# Designing an antibody Fv against a Bacteroidales DUF4286 domain-containing protein

Target sequence: MIIFNTTYHADNARKDEFIGWLKESYIPTVLEHGLLQEPQLTRIFADNEEEGTSLSLQFKSPDTQALERWHEECGEALLAEMQKRFGDQVLGFSTLLEVIDL

Starting Fv, with its heavy chain (HC) and light chain (LC) each numbered sequentially: VH: QVQLVQSGAEVKKPGASVKVSCKASGYTLKTYSINWVRQAPGQGLEWMGEIWIINNITYYDEKFQGRVTMTRDTSISTAYMELSRLRSDDTAVYYCAREIYRSNYYSNYWGQGTTVTVSS VL: DIQMTQSPSFLSASVGDRVTITCRASQSISNWLAWYQQKPEKAPKRLIYKASTLQSGVPSRFSGSGSGTEFTLTISSLQPEDFATYYCQQDNLGPLTFGQGTKLEIK

All structures and changes in binding described here are computed predictions rather than measurements.

## 1. HC Asn55 to His

What happens when HC Asn55, in CDR-H2, becomes His?

Prediction: The modelled interaction gets weaker. Asn55 rests against target Thr29 and hydrogen-bonds to target Glu81, whereas the mutant has no reliable bound structure. The larger ring may fit poorly where the small amide sits. The starting design remains the baseline.

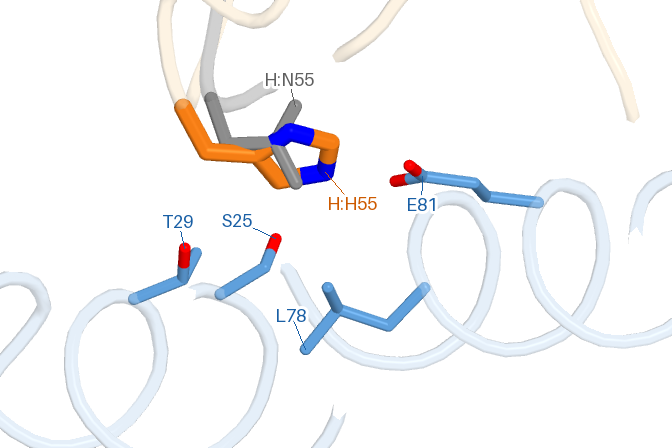
HC Asn55 to His, with the old side chain in gray, the new one in orange and target Ser25, Thr29, Leu78 and Glu81 in blue. Throughout, dashed lines are the polar contacts of just the one model drawn; the discussion ignores those that don't recur across predictions.

## 2. LC Leu93 to Asn

How does the design respond to polar Asn in place of LC Leu93, in CDR-L3?

Prediction: The edit weakens the modelled interaction and is dropped. Leu93 lies against target Phe86, and with Asn the complex cannot be placed with confidence. An amide is probably a poorer partner for that hydrophobic ring.

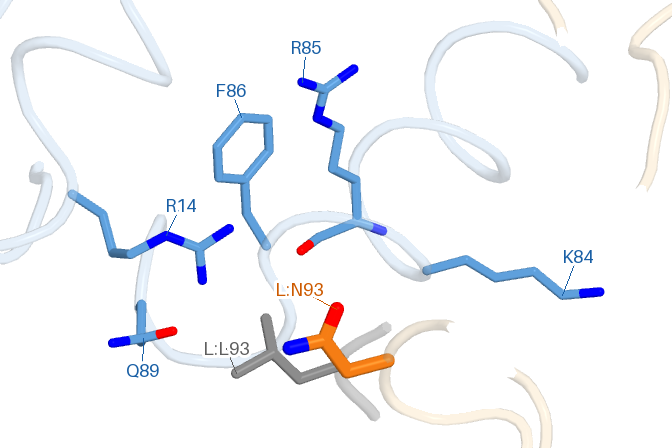
LC Leu93 to Asn, near target Lys84, Arg85 and Phe86.

## 3. LC Gly94 to Val

What follows from giving CDR-L3 a branched side chain, with LC Gly94 to Val?

Prediction: The modelled interaction gets stronger, and this mutant becomes the baseline. Gly94 only grazes target Lys84, while Val packs against it and forms a hydrogen bond between their backbones. Lysine has a long hydrocarbon stem, which plausibly suits a nonpolar neighbour.

Elsewhere, HC Asn55 trades its contact with target Thr29 for a hydrogen bond to target Ser25. LC Asn92 gains a backbone hydrogen bond to target Gln83, and HC Tyr59 loses its bond to target Trp21.

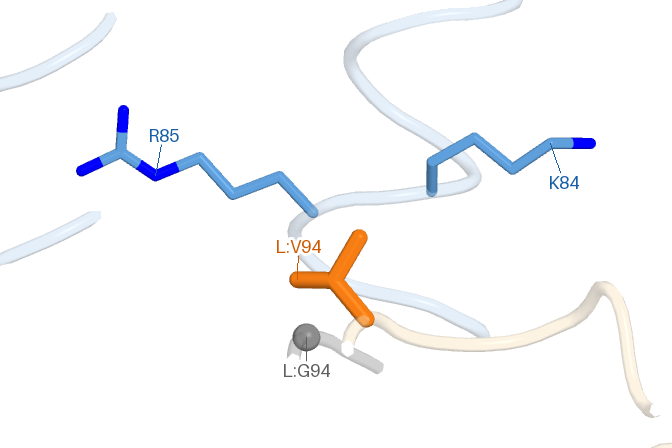
LC Gly94 to Val, beside target Lys84 and Arg85.

## 4. HC Tyr101 to Asp

In CDR-H3, what is the effect of changing HC Tyr101 to Asp?

Prediction: The result is a weaker modelled interaction, so Tyr stays. Its ring leans on target Glu76, and Asp instead puts a negative charge beside that carboxylate, making repulsion a likely cause. HC Lys30 does gain a salt bridge to target Glu76, but HC Asn55 loses its bond to target Ser25.

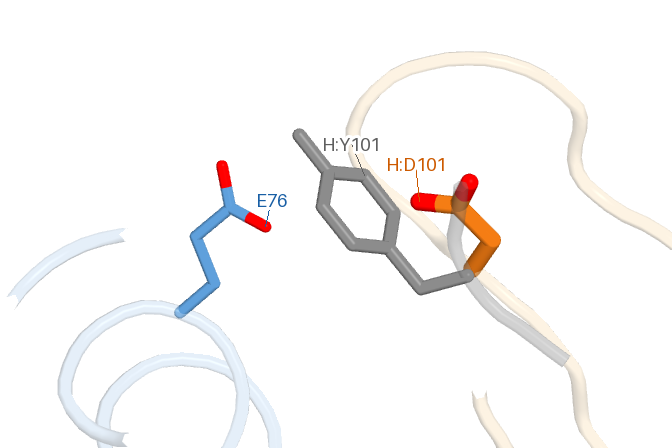
HC Tyr101 to Asp, next to target Glu76.

## 5. HC Tyr59 to His and LC Asn92 to Ile

What if HC Tyr59 in CDR-H2 becomes His while LC Asn92 in CDR-L3 becomes Ile?

Prediction: The modelled interaction gets much weaker, and neither edit is kept. In the baseline, Tyr59 hydrogen-bonds to target Glu81 and lies against both it and target Arg85. Asn92 bonds to target Gln83 through backbone and side chain. Ile lacks that amide and His has a shorter reach than Tyr, but the mutant's structure is uncertain and neither edit can be singled out.

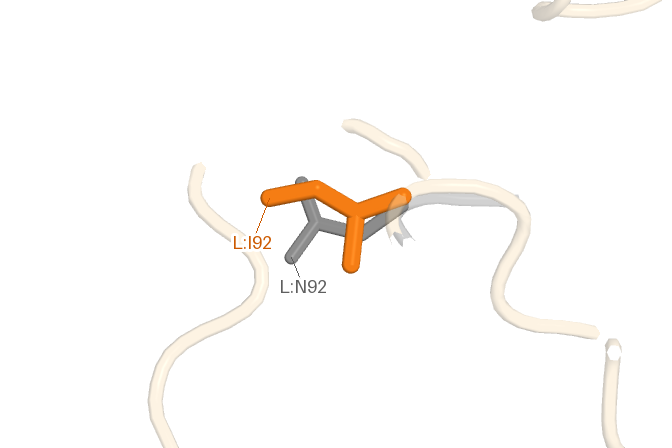
LC Asn92 to Ile, with the old binder superimposed on the new pose.

## 6. HC Tyr101 to Val

How does HC Tyr101 to Val, a small uncharged replacement, compare with the baseline?

Prediction: The modelled interaction is about the same, and the baseline keeps Tyr. Val only brushes target Glu76, where the ring made fuller contact. Since losing that contact costs little here, the trouble with Asp probably lies in its charge more than its size.

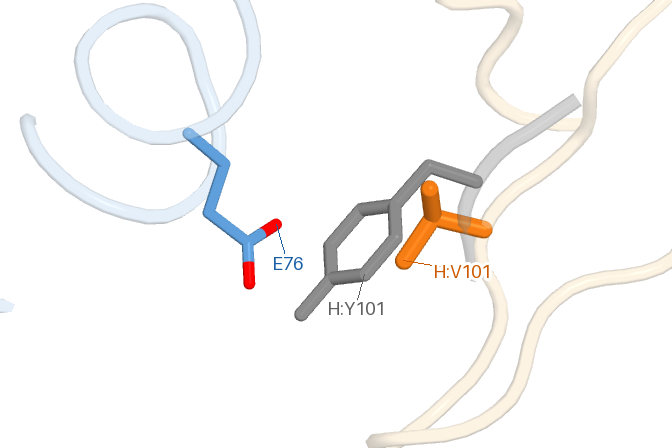
HC Tyr101 to Val, alongside target Glu76.

## 7. HC Asn55 to Tyr

What does an aromatic side chain do in CDR-H2, with HC Asn55 to Tyr?

Prediction: It makes the modelled interaction much weaker, and Asn stays. In this baseline Asn55 hydrogen-bonds to both Ser25 and Glu81 of the target. The mutant yields no dependable structure, though a bulky ring seems unlikely to reproduce the geometry of that compact link.

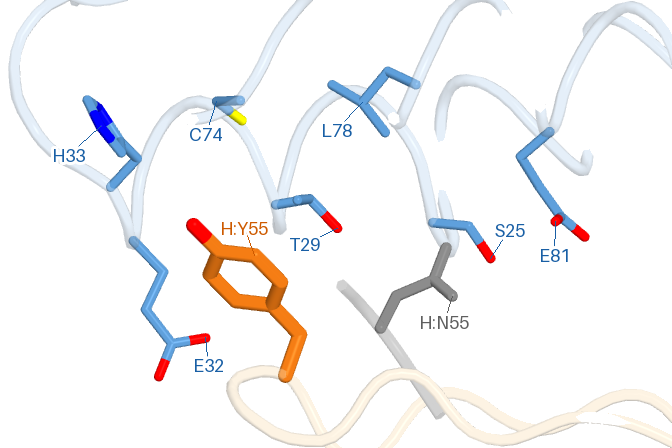
HC Asn55 to Tyr, among target residues including Ser25, Thr29, Leu78 and Glu81.

## 8. HC Asn55 to Arg and LC Leu93 to Tyr

How do HC Asn55 to Arg and LC Leu93 to Tyr fare together?

Prediction: The modelled interaction weakens greatly, leaving the baseline unchanged. On paper, Arg could pair with target Glu81 and Tyr could stack on target Phe86, but no trustworthy pose emerges to support either idea. The larger side chains may instead disturb Asn55's hydrogen bonds, Leu93's hydrophobic contact or both.

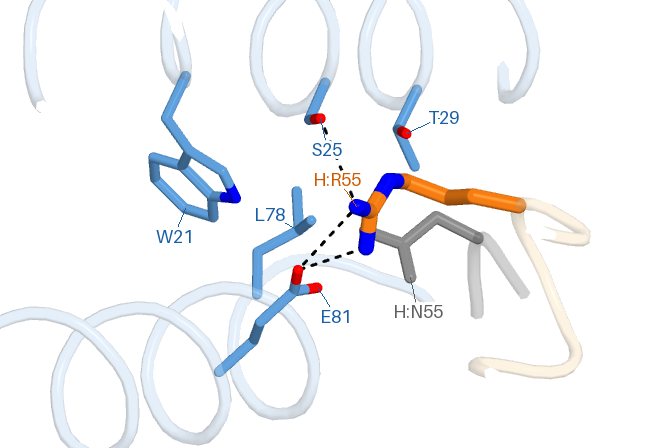
HC Asn55 to Arg, with target Trp21, Ser25, Thr29, Leu78 and Glu81.

## 9. HC Tyr101 to Thr and LC Asn92 to Ala

What comes of shortening two side chains, HC Tyr101 to Thr and LC Asn92 to Ala?

Prediction: A much weaker modelled interaction results, and both edits are set aside. They remove the ring that meets target Glu76 and the amide that bonds to target Gln83, and the new contacts are uncertain. Because Val is tolerated at HC 101, suspicion leans toward the loss of LC Asn92, although that edit is not tested alone.

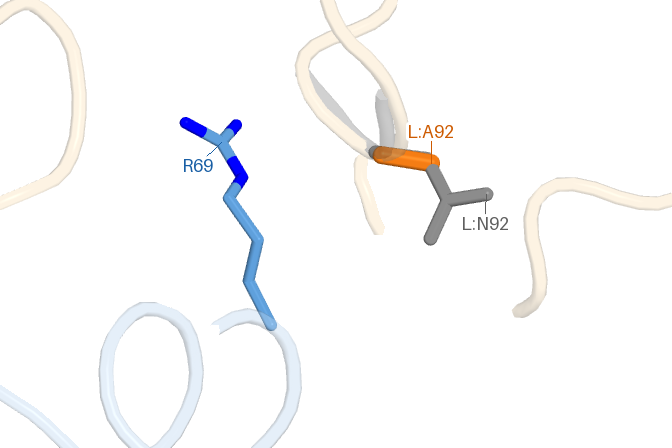
LC Asn92 to Ala and target Arg69, with the old binder overlaid on the new pose.

## 10. HC Tyr59 to Arg and LC Asp91 to Arg

What happens with added positive charge, from HC Tyr59 to Arg and, in CDR-L3, LC Asp91 to Arg?

Prediction: The modelled interaction becomes far weaker, so the baseline holds. Tyr59 contacts target Glu81 and Arg85, and Asp91 sits against target Lys84. New arginines could be repelled by the two basic residues, but without a credible pose this remains a guess.

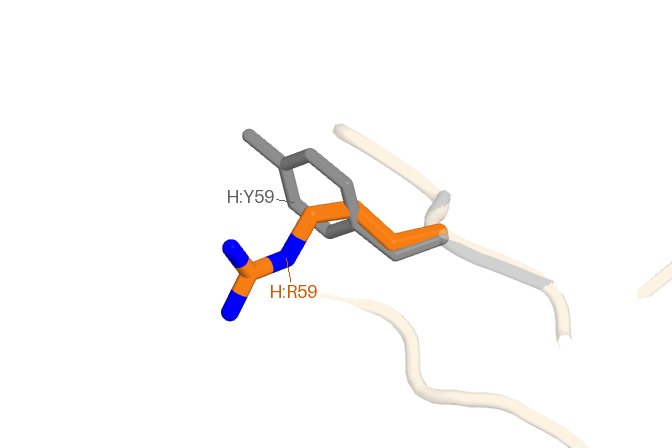
HC Tyr59 to Arg, with the old binder aligned to the new pose.

## 11. HC Trp52 to Phe

How does a smaller aromatic ring behave in CDR-H2, with HC Trp52 to Phe?

Prediction: The modelled interaction gets much stronger, and Phe52 joins LC Val94 in the baseline. Trp touches target Ala80, Glu81 and Lys84. Phe keeps the first two contacts, while target Lys84 now forms a salt bridge with HC Glu50. The smaller ring may make room for those charges to meet.

HC Tyr59 also gains a hydrogen bond to target Arg85, and HC Tyr101 reaches target Glu72. An edit can therefore be worth judging by its neighbours' contacts as well as its own.

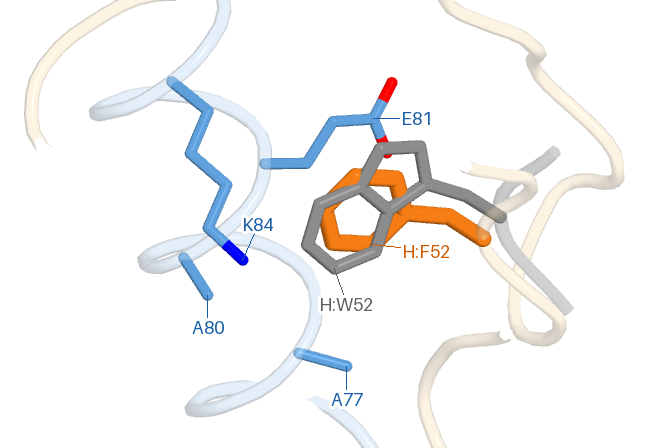
HC Trp52 to Phe, facing target Ala77, Ala80, Glu81 and Lys84.

## 12. LC Val94 to Asp

What does LC Val94 to Asp do, given that it sits beside target Lys84?

Prediction: The modelled interaction is far weaker, and Val is retained. Asp keeps the backbone hydrogen bond to target Lys84 but loses the packing and gains no salt bridge. A carboxylate is costly to take out of water without such a partner, which may explain the result.

CDR-H2 contacts shift too. HC Phe52 leaves target Ala80, HC Ile54 leaves target Leu78, and HC Asn55 moves a hydrogen bond from target Ser25 to Thr29.

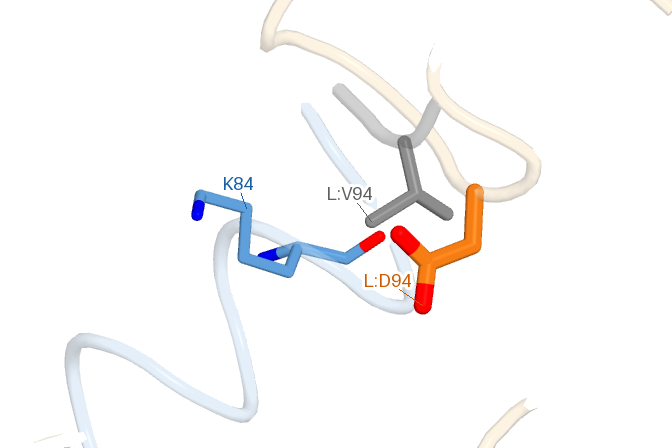
LC Val94 to Asp, beside target Lys84.

## 13. HC Tyr106 to Arg and LC Val94 to Tyr

What if HC Tyr106 in CDR-H3 becomes Arg and LC Val94 becomes Tyr?

Prediction: Together they strengthen the modelled interaction, and both enter the baseline. LC Tyr94 preserves the backbone bond and packing with target Lys84 and extends to target Arg85. HC Arg106 gives up Tyr's hydrogen bond and packing with target Glu76 and only skims target Ala80.

Meanwhile, HC Thr31 bonds to the backbone of target Glu72 and meets target Glu73 and Cys74. HC Tyr32 loses contact with target Ala77 and Ala80, as does HC Ile54 with target Thr29. The broader surface of Tyr94 is a plausible contributor, but the credit cannot be divided.

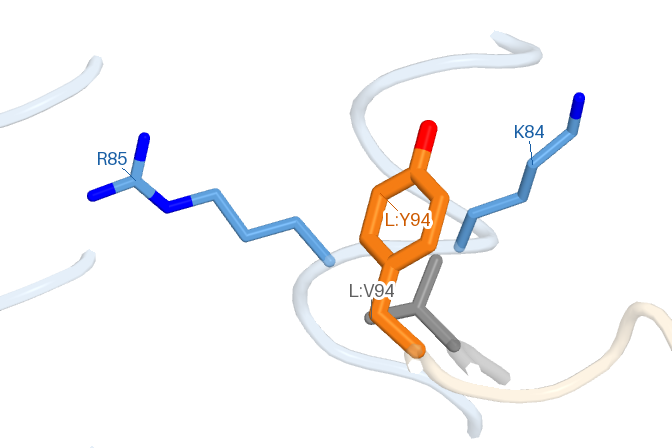
LC Val94 to Tyr, with target Lys84 and Arg85.

## 14. HC Tyr59 to Thr

What is the effect of HC Tyr59 to Thr, which offers a hydroxyl on a shorter side chain?

Prediction: The modelled interaction hardly changes, and Tyr stays in the baseline. Thr still hydrogen-bonds to target Arg85, but loses the bond to target Glu81 and the packing against both. HC Thr31 also loses its bond to target Glu72. New contacts, of HC Phe52 with target Ala77 and HC Ile54 with target Thr29, may compensate.

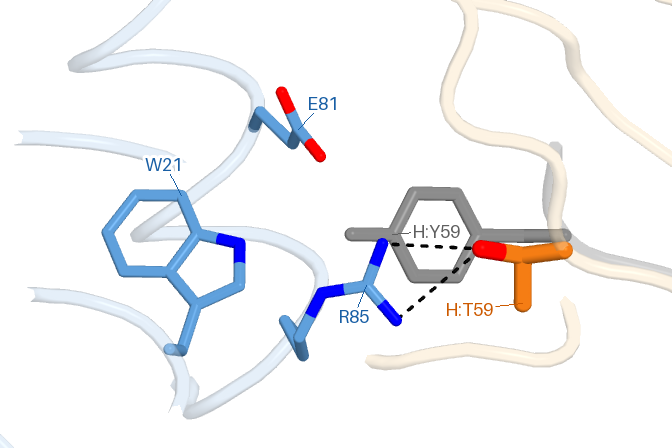
HC Tyr59 to Thr, near target Trp21, Glu81 and Arg85.

## 15. HC Ser33 to Asp and HC Ile54 to Phe

How does the design respond to HC Ser33 to Asp in CDR-H1, combined with HC Ile54 to Phe in CDR-H2?

Prediction: The modelled interaction gets much weaker, and the pair is discarded. Asp33 turns a glancing contact with target Lys84 into a salt bridge, and Phe54 exchanges Ile's contact with target Cys74 for target Thr29, Ala77 and Leu78. Against that, HC Thr31, Phe52 and Ile57 lose their packing with target Ala77, Ala80 and Glu81, respectively.

The new residues may push their neighbours off the helix, though the contacts do not clearly explain so large a loss.

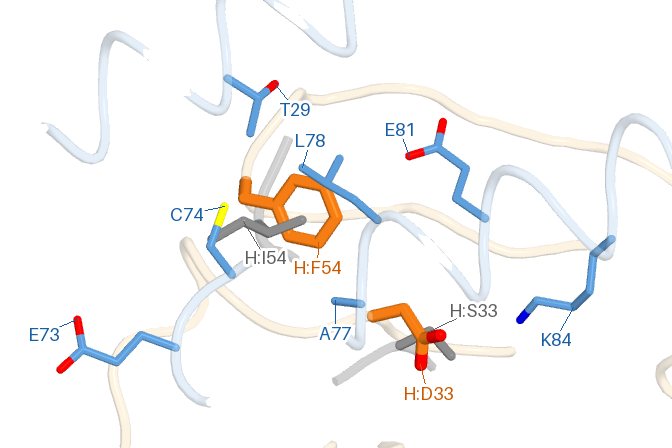
HC Ser33 to Asp and HC Ile54 to Phe, with target residues including Thr29, Cys74, Ala77, Leu78 and Lys84.

## 16. LC Ser30 to Gly

In CDR-L1, what follows from LC Ser30 to Gly?

Prediction: The modelled interaction stays roughly level, and the baseline is unchanged. Neither residue has a lasting contact with the target, which probably explains the tolerance. HC Leu29 picks up a contact with target Glu73 without evident benefit.

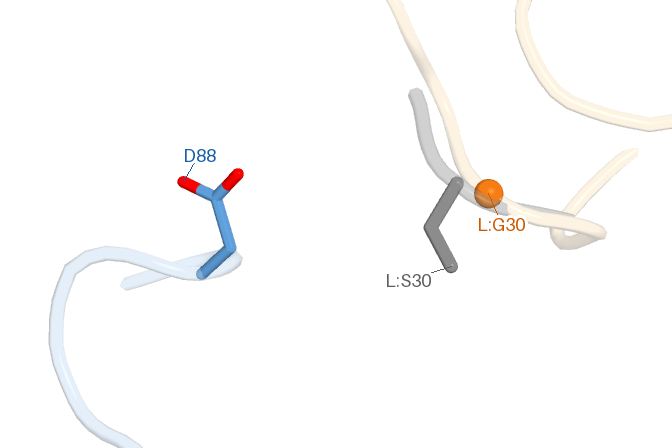
LC Ser30 to Gly, shown with target Asp88.

## 17. HC Phe52 to Leu and HC Asn55 to Arg

What happens when CDR-H2 takes both HC Phe52 to Leu and HC Asn55 to Arg?

Prediction: This mutant has a much weaker modelled interaction and is not carried forward. Leu52 still meets target Glu81 but not target Ala80. Arg55 packs against and bonds to target Thr29, abandoning Asn's bonds to target Ser25 and Glu81. HC Thr31 also lets go of target Glu72 and Ala77, and HC Ile54 of target Cys74.

The result agrees with the other replacements of Asn55, although Leu52 may share the responsibility.

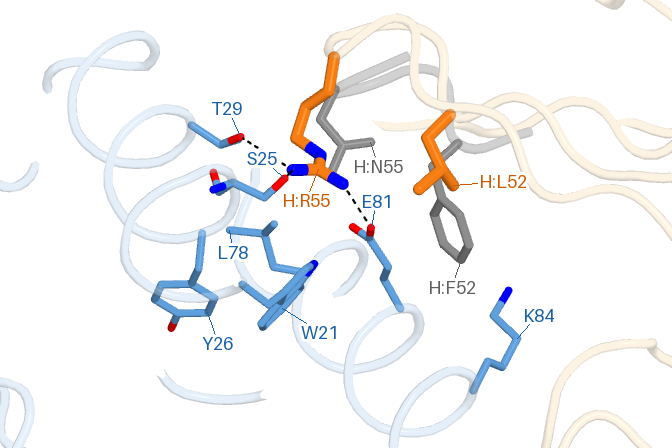
HC Phe52 to Leu and HC Asn55 to Arg, with target residues including Ser25, Thr29, Glu81 and Lys84.

## The resulting design and what the predictions favor

The best design overall is mutant 13, with a much stronger modelled interaction than the start. It carries HC Trp52 to Phe, HC Tyr106 to Arg and LC Gly94 to Tyr, and its interface is predicted with confidence.

Final sequence: VH: QVQLVQSGAEVKKPGASVKVSCKASGYTLKTYSINWVRQAPGQGLEWMGEIFIINNITYYDEKFQGRVTMTRDTSISTAYMELSRLRSDDTAVYYCAREIYRSNYRSNYWGQGTTVTVSS VL: DIQMTQSPSFLSASVGDRVTITCRASQSISNWLAWYQQKPEKAPKRLIYKASTLQSGVPSRFSGSGSGTEFTLTISSLQPEDFATYYCQQDNLYPLTFGQGTKLEIK

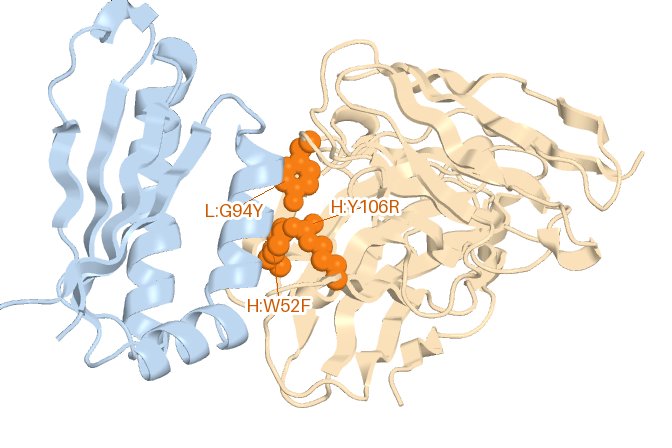
The whole final complex, with the target in pale blue, the binder in pale orange and side chains that differ from the start as orange spheres.

The predictions favor a binder that follows the target's largely helical stretch from Glu72 to Phe86 and surrounds Lys84. That lysine receives a salt bridge from HC Glu50, a hydrogen bond from HC Tyr101 and packing from LC Tyr94 and Leu96. The clearest preferences nearby are Phe over Trp at HC 52 and an uncharged side chain that can pack at LC 94, either Val or Tyr, the latter tested only with HC Arg106.

Around this centre, they favor a small amide at HC 55 to link target Ser25 and Glu81, and hydrophobic Leu at LC 93 against target Phe86. HC Thr31 covers target Glu72 to Cys74, while LC Trp32 and Asn92 meet target Gln83. Keeping LC Asn92 and HC Ile54 looks prudent, though that evidence comes from paired edits. There is some latitude for Thr at HC 59, Val at HC 101 and Gly at LC 30, each in the baseline where it is tried.

The predictions argue against larger residues at HC 55, polar Asn at LC 93, and negative charge at HC 101 or LC 94. They also caution against adding a charge simply because the target offers its opposite nearby: even a new salt bridge can accompany a weaker modelled interaction when the surrounding packing is lost.